# Single-residue edits to an antibody Fv modelled against CspD

The starting design was an antibody Fv that sat across the exposed strands and adjoining loops of the cold shock-like protein CspD. All structures and binding effects described here were predicted, and none was measured.

Target sequence: MDIGIVKWFNNVKGFGFITSDVCEGDIFAHFSEIQAEGYRSLKVGQKVQFELVQGERGASASNITPISEKTL

Starting design: VH: EVQLVQSGAEVKKPGASVKVSCKASGYNIILYDAHWVRQAPGQGLEWIGGIILIIDEIVYRRKFQGRVTMTADTSTSTVYMELSSLRSEDTAVYYCARLLSSPDGGVWGQGTLVTVSS VL: DVQVTQSPSSLSASVGDRVTITCRSSQSTDSGENPSYISWYLHKPGKAPQLLIYEASNRASGVPDRFSGSGSGTDFTLTISSLQPEDFATYYCMQETRDSYTFGQGTKVEIK

Backbone model:
Amino acid sequence: MDIGIVKWFNNVKGFGFITSDVCEGDIFAHFSEIQAEGYRSLKVGQKVQFELVQGERGASASNITPISEKTL
Amino acid sequence: EVQLVQSGAEVKKPGASVKVSCKASGYNIILYDAHWVRQAPGQGLEWIGGIILIIDEIVYRRKFQGRVTMTADTSTSTVYMELSSLRSEDTAVYYCARLLSSPDGGVWGQGTLVTVSS
Amino acid sequence: DVQVTQSPSSLSASVGDRVTITCRSSQSTDSGENPSYISWYLHKPGKAPQLLIYEASNRASGVPDRFSGSGSGTDFTLTISSLQPEDFATYYCMQETRDSYTFGQGTKVEIK
């Protein structure tokens, strides 16, 4: 499991990209990979946990889990 | 540098077809949207349709359904729009563009004039 | 089909004027958590359209601060706080939905 930051996510098309130190390029994120109940979306700057998958079309993220940050 | 470069002006007769190309550089066309928008003389901008390869999506505006085909060749980083059964009202400047709302959106080709006349 | 109506269709203004253009859509794309997918474009004859605003209120890279966007639901506004000589153009709003991209009819901003 790797950690990344949402670069952008378009909620009407259900996809966007994640950036992470584990990959030099943008990492494709599809709404179907978001591990959440109800409406599956991401926001710019959101931290996520994910599995990096390398495919013929490039890097993608699976099992995307939003990371909650608590203010101390 | 992200760039979209379109094929040159075309003159066609009614009933013919036209195929306009849009060569992308500076990015992977599989990952981003490609749309076609036209402007007829004295008219506003009109969306024709678009293709987003990574999500296997092709959508045409209903007005053009049955007359338009959009394709892509990833080996040449080129997208195409073919419009058939041309009419005089199809005379317009045709643009390829990335329209999807994102920080990376708003990239347009230079436009291709298509003239349909007898 | 989504319908998008701009107002006014044209206006005359002088350099330094504040200009306001409105965009009304027949269909909202926003919800409490999601941005409004409304963009604003500037278009000059012989040139490709230029993105000014995306997601209703975000300026695109390189767009001057005098351009701002606001609104929600079905009603959106582009404001030019102090019109410059290079701002005389036709402006379009565009709404993105799941299966369509709909431009308003345009607003031509002319020198007075």
């Amino acid at each position: 499991m790797d950690i990344g930051i949402v670069k952008w996510f378009n909620n009407v098309k259900g996809f966007g990209f994640i950036t992470s130190d584990v990959c030099e390029g943008d990492i494709f994120a599809h709404f179907s990979e978001i591990q959440a109940e109800g409406y599956r979306s991401l926001k710019v700057g959101q931290k996520v946990q994910f599995e990096l998958v390398q495919g013929e079309r490039g890097a993608s993220a699976s099992n995307i889990t939003p990371i909650s940050e608590k203010t101390l | 540098e992200v760039q979209l470069v379109q094929s040159g002006a075309e003159v066609k007769k009614p009933g013919a077809s036209v195929k306009v190309s849009c060569k992308a550089s500076g990015y992977n066309i599989i990952l981003y949207d490609a749309h076609w928008v036209r402007q007829a003389p004295g008219q506003g901008l009109e969306w024709i349709g678009g293709i987003i390869l990574i999500i296997d999506e092709i959508v045409y505006r209903r007005k053009f359904q049955g007359r338009v085909t959009m394709t892509a060749d990833t080996s040449t980083s080129t997208v195409y729009m073919e419009l058939s059964s041309l009419r005089s009202e199809d005379t317009a400047v045709y643009y390829c563009a990335r329209l999807l709302s994102s920080p990376d959106g708003g990239v347009w080709g230079q436009g291709t004039l298509v003239t349909v006349s007898s | 089909d989504v319908q998008v109506t701009q107002s006014p269709s044209s206006l005359s203004a002088s350099v330094g004027d504040r200009v306001t253009i409105t965009c009304r859509s027949s269909q909202s794309t926003d919800s409490g958590e999601n941005p409004s997918y409304i963009s604003w474009y500037l278009h000059k004859p012989g040139k490709a359209p230029q993105l000014l605003i995306y997601e209703a209120s975000n300026r695109a890279s390189g767009v001057p601060d005098r351009f701002s966007g606001s609104g929600s639901g079905t009603d959106f506004t582009l404001t030019i706080s102090s019109l410059q000589p290079e701002d005389f153009a036709t402006y379009y709003c565009m709404q993105e939905t799941r299966d369509s991209y709909t431009f308003g009819q345009g607003t031509k901003v002319e020198i007075k």

Heavy- and light-chain residues carry the prefixes H: and L:, while target residues have none. Numbering runs sequentially along each chain.

The heavy chain covered an aromatic patch, with H:Leu31 on Phe17, H:Ile52, H:Ile54 and H:Ile55 spread over Phe15 and Phe28, and CDR-H3 against Trp8. Salt bridges joined H:Asp56 to Arg57, H:Glu57 to Lys13 and H:Asp104 to Lys7. The light chain mainly met the stretch from Asn10 to Lys13. This design served as the first lead.

## H: isoleucine 54 to glutamate

Per the model, changing isoleucine 54 to glutamate probably impaired recognition of the target. In CDR-H2, H:Ile54 had rested against Phe28 and Arg57, with a backbone hydrogen bond to the latter. The edited design could not be placed reliably, so its contacts offered no explanation, and it was set aside.

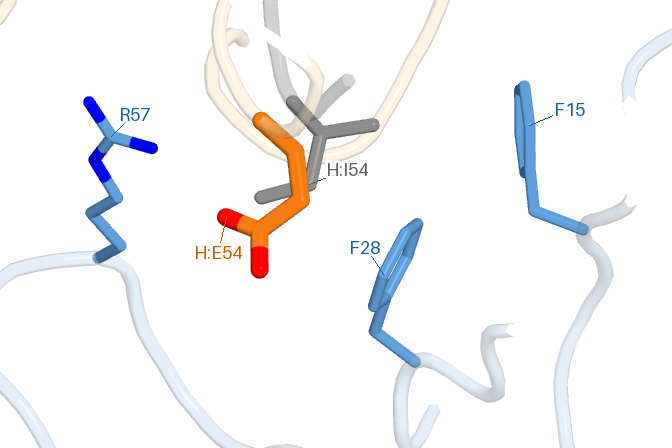
H: isoleucine 54 to glutamate, with the old side chain in gray, the new one in orange, and target residues Phe15, Phe28 and Arg57 in blue. Throughout, dashed lines are the polar contacts of just the one model drawn; the text counts only contacts that most of the models share.

## H: leucine 31 to asparagine

Predicted binding improved with leucine 31 to asparagine, and this design became the current lead. Both side chains lay against Phe17 from CDR-H1. Elsewhere, H:Ile30 left Arg57 and H:Asp104 lost its hydrogen bond to Trp8. These contacts did not explain the gain, although a polar residue may have suited this position better than a hydrophobic one.

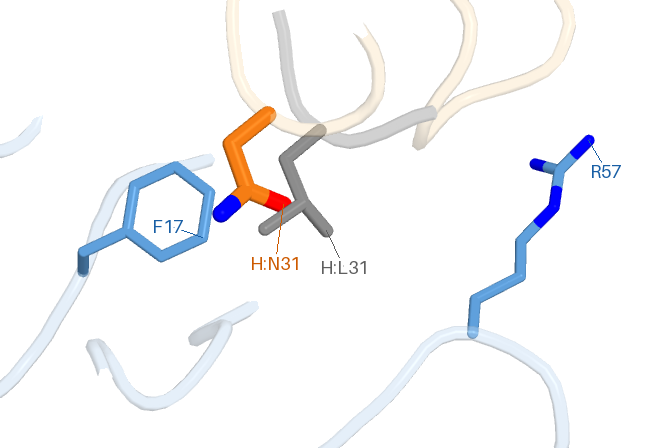
H: leucine 31 to asparagine, shown with Phe17 and Arg57.

## H: isoleucine 55 to serine

Computed affinity after isoleucine 55 to serine stood below that of the current lead. H:Ile55 had spanned Phe15 and Phe28, whereas serine made no lasting contact. H:Ile52 also lost Lys13 and Phe15, while H:Asn31 shifted from Phe17 to Phe28 and H:Ile30 engaged Arg57. Serine was probably too small and polar to hold CDR-H2 against the rings.

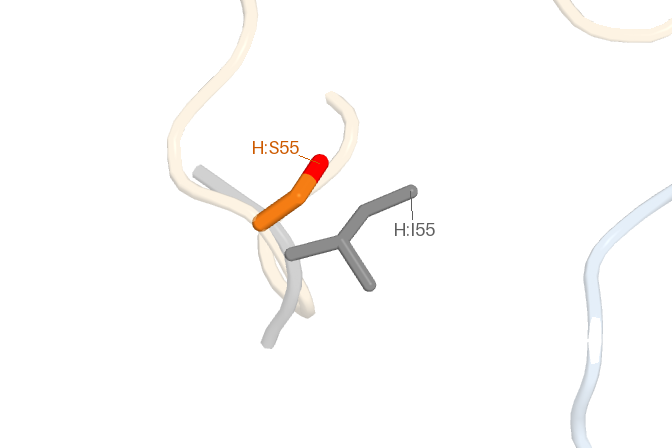
H: isoleucine 55 to serine, with the old binder laid onto the new pose.

## H: isoleucine 54 to glutamate, alongside H:Asn31

In the model, repeating isoleucine 54 to glutamate on the current lead probably impaired recognition severely. Glutamate kept the Phe28 contact and the backbone hydrogen bond to Arg57, but lost the packing that isoleucine made in this lead against Phe15 and Arg57. It formed no salt bridge with the arginine, so the edit likely traded nonpolar contact for an uncompensated charge.

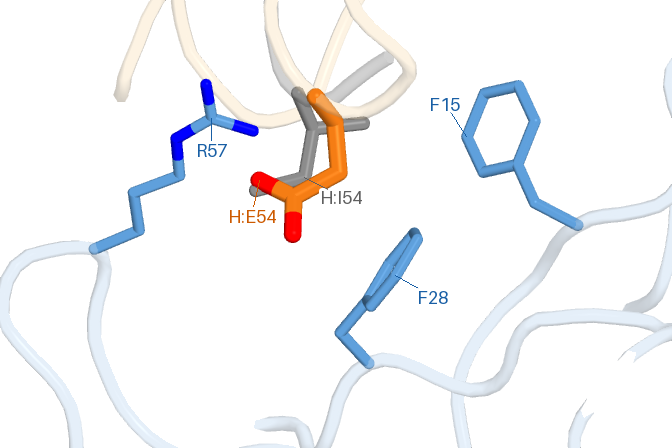
H: isoleucine 54 to glutamate, shown with Phe15, Phe28 and Arg57.

## H: asparagine 31 to lysine

Modelled binding was preserved under asparagine 31 to lysine. Lysine stayed on Phe17 and added a hydrogen bond to the backbone of Asp26, and H:Ile30 returned to Arg57. The extra contacts brought no clear advantage, and H:Asn31 was retained.

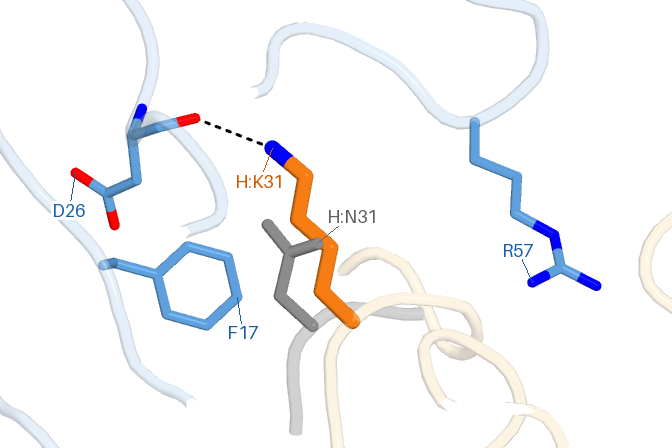
H: asparagine 31 to lysine, shown with Phe17, Asp26 and Arg57.

## H: leucine 100 to tyrosine

Predicted affinity after leucine 100 to tyrosine fell far below that of the current lead. H:Leu100 in CDR-H3 had nestled among Trp8, Asn10, Lys13 and Phe15. A larger, rigid ring may not have fitted there, but the model gave no dependable pose with which to check this.

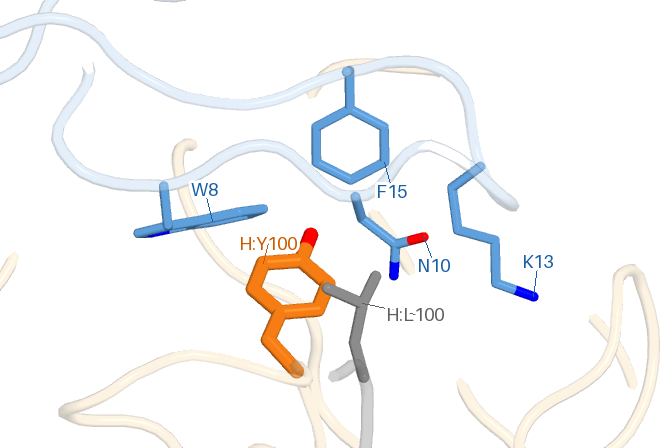
H: leucine 100 to tyrosine, shown with Trp8, Asn10, Lys13 and Phe15.

## H: leucine 53 to tryptophan

According to the model, leucine 53 to tryptophan probably weakened recognition greatly. The only contact of H:Leu53 had been a backbone hydrogen bond to Arg57, and tryptophan kept no stable contact at all. H:Ile52 and H:Ile55 both lost Phe15, and H:Asn31 moved from Phe17 to Phe28 and Arg57. The bulky indole apparently disturbed how the surrounding loop was seated.

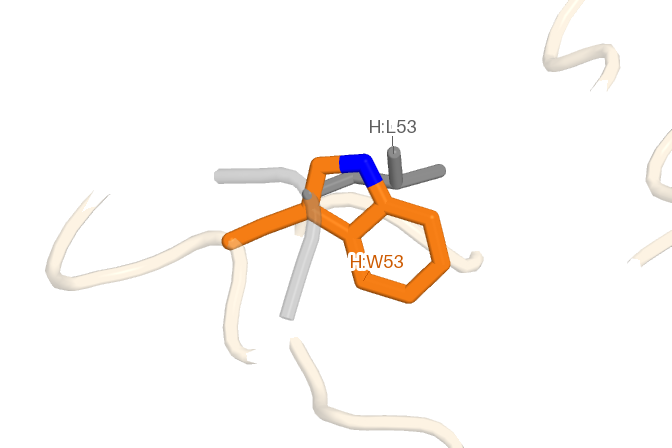
H: leucine 53 to tryptophan, with the old binder superimposed on the new pose.

## H: asparagine 31 to glutamine

Binding under asparagine 31 to glutamine was predicted to be preserved, and the current lead stayed. The longer amide still lay on Phe17, while H:Ile30 regained Arg57. Together with the lysine result, this suggested that the position accepted polar side chains of several lengths.

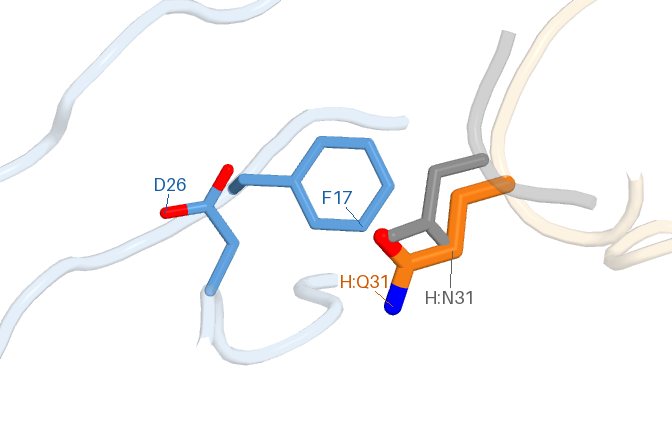
H: asparagine 31 to glutamine, shown with Phe17 and Asp26.

## L: glycine 32 to proline

Computed affinity after glycine 32 to proline stood above that of the current lead, and the edit was carried forward. L:Gly32 in CDR-L1 had made no persistent contact, and proline only grazed Tyr39. Nearby, L:Pro35 gained packing against Val12 as L:Asn34 lost its packing against Asn11. Because proline restricts a backbone that glycine leaves flexible, the benefit plausibly came from loop shape.

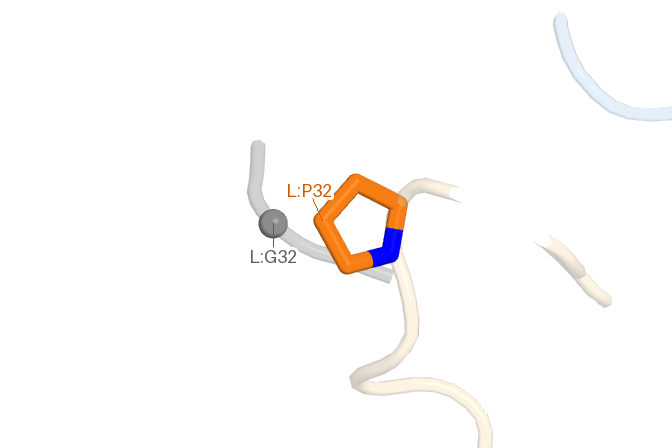
L: glycine 32 to proline, with the old binder laid onto the new pose.

## H: serine 102 to asparagine

Per the model, serine 102 to asparagine probably enhanced recognition, making this design the current lead. Both residues leaned on Trp8 from CDR-H3, and no contacts changed elsewhere. The larger amide may have covered the indole more fully, but the contacts alone did not account for the improvement.

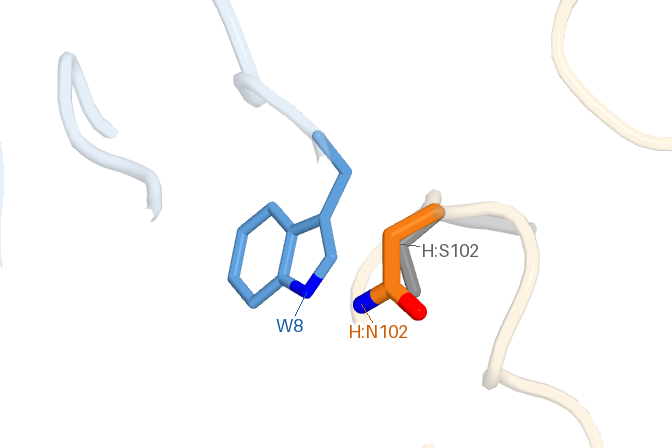
H: serine 102 to asparagine, shown with Trp8.

## H: isoleucine 55 to tyrosine

Predicted binding was impaired by isoleucine 55 to tyrosine. Tyrosine kept Phe15, reached His30 and hydrogen-bonded to the backbone of Lys13 and Gly14, but gave up Phe28. The light chain gained polar contacts to Lys13, including a salt bridge from L:Glu96, while H:Asp56 and H:Glu57 lost their salt bridges. The new bonds seemingly did not repay these losses.

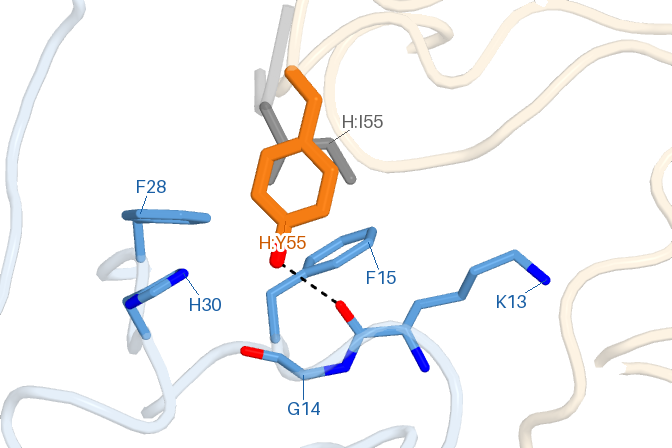
H: isoleucine 55 to tyrosine, shown with Lys13, Gly14, Phe15, Phe28 and His30.

## L: tyrosine 37 to asparagine

Modelled affinity after tyrosine 37 to asparagine stood about level with that of the current lead, which was kept. L:Tyr37 in CDR-L1 had hydrogen-bonded to Asn11 and rested on Val12, whereas asparagine merely brushed Asn10 and Val12. H:Glu57 gained packing against Lys13. The tyrosine's hydrogen bonds may have contributed little overall, as is common where water can replace them.

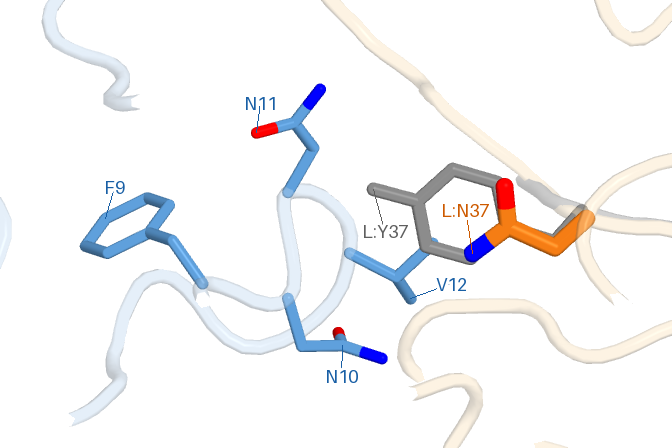
L: tyrosine 37 to asparagine, shown with Phe9, Asn10, Asn11 and Val12.

## H: isoleucine 52 to serine

The model indicated that isoleucine 52 to serine probably impaired recognition sharply. H:Ile52 had pressed against Lys13 and Phe15, but serine scarcely reached Phe15. H:Ile54 picked up Trp8 and Phe17, H:Ile55 lost Phe28, and the hydrogen bonds from H:Tyr32 to Trp8 and H:Leu53 to Arg57 disappeared. This spread of changes suggested that H:Ile52 helped position the heavy chain on the patch.

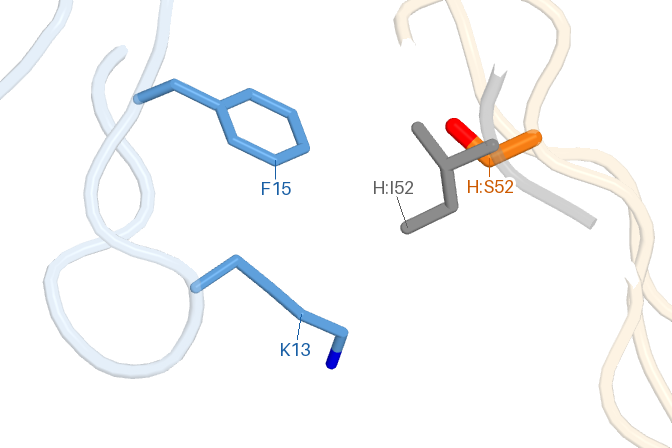
H: isoleucine 52 to serine, shown with Lys13 and Phe15.

## H: isoleucine 55 to glutamate

Computed binding was impaired under isoleucine 55 to glutamate. Glutamate held Phe15 but not Phe28. H:Tyr32 also lost its hydrogen bond to Trp8, and H:Glu57 its salt bridge to Lys13. Serine, tyrosine and glutamate had each forfeited this position's contact with Phe28, suggesting that isoleucine's value lay in bridging both rings.

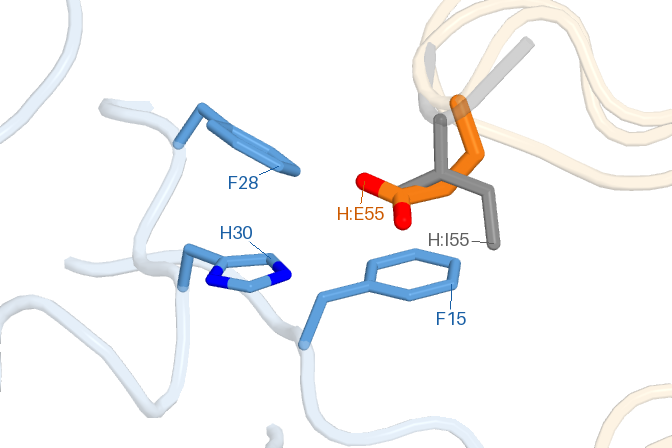
H: isoleucine 55 to glutamate, shown with Phe15, Phe28 and His30.

## L: tyrosine 37 to leucine

Expected affinity after tyrosine 37 to leucine was roughly level with that of the current lead, and the edit was not adopted. Leucine stayed against Val12 without the hydrogen bonds to Asn11, and H:Glu57 again gained packing against Lys13. As with asparagine, those bonds appeared dispensable.

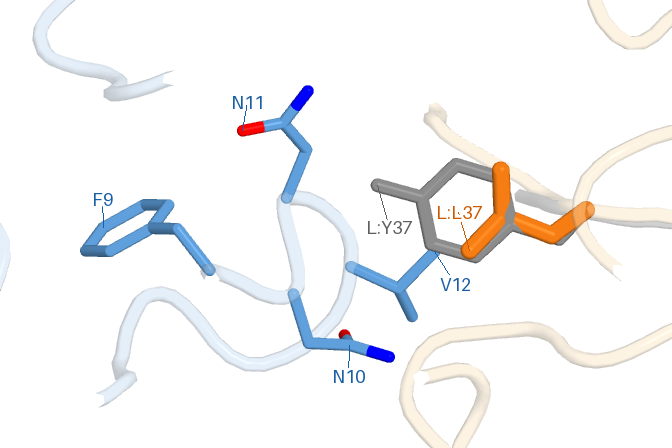
L: tyrosine 37 to leucine, shown with Phe9, Asn10, Asn11 and Val12.

## The final design and what the predictions favored

The best design combined H: leucine 31 to asparagine, L: glycine 32 to proline and H: serine 102 to asparagine. Its predicted binding was far better than that of the starting design, and its interface was modelled with confidence.

Final design: VH: EVQLVQSGAEVKKPGASVKVSCKASGYNIINYDAHWVRQAPGQGLEWIGGIILIIDEIVYRRKFQGRVTMTADTSTSTVYMELSSLRSEDTAVYYCARLLSNPDGGVWGQGTLVTVSS VL: DVQVTQSPSSLSASVGDRVTITCRSSQSTDSPENPSYISWYLHKPGKAPQLLIYEASNRASGVPDRFSGSGSGTDFTLTISSLQPEDFATYYCMQETRDSYTFGQGTKVEIK

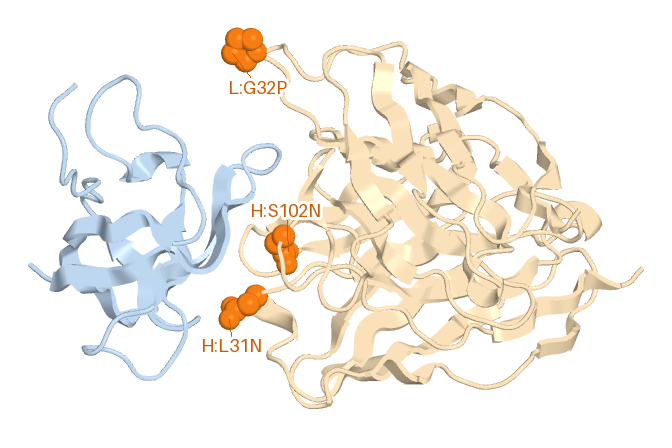
The final complex, with the target in pale blue, the binder in pale orange and the side chains that differ from the start as orange spheres.

The predictions favored an aliphatic core on the aromatic face of CspD: H:Ile52, H:Ile54 and H:Ile55 over Phe15 and Phe28, and H:Leu100 among Trp8, Asn10, Lys13 and Phe15. Acidic H:Asp56 and H:Glu57 paired with Arg57 and Lys13 beside this core, although neither was edited to test its importance. The gains came around the core, from a polar residue at H:31 by Phe17, asparagine at H:102 against Trp8, and proline at L:32. Position L:37 accepted aromatic, aliphatic and small polar side chains alike.

The predictions disfavored serine at H:52 or H:55, negative charge at H:54 or H:55, and large aromatic rings at H:53, H:55 or H:100. Keeping the close nonpolar fit of the core appeared to matter more than adding hydrogen bonds.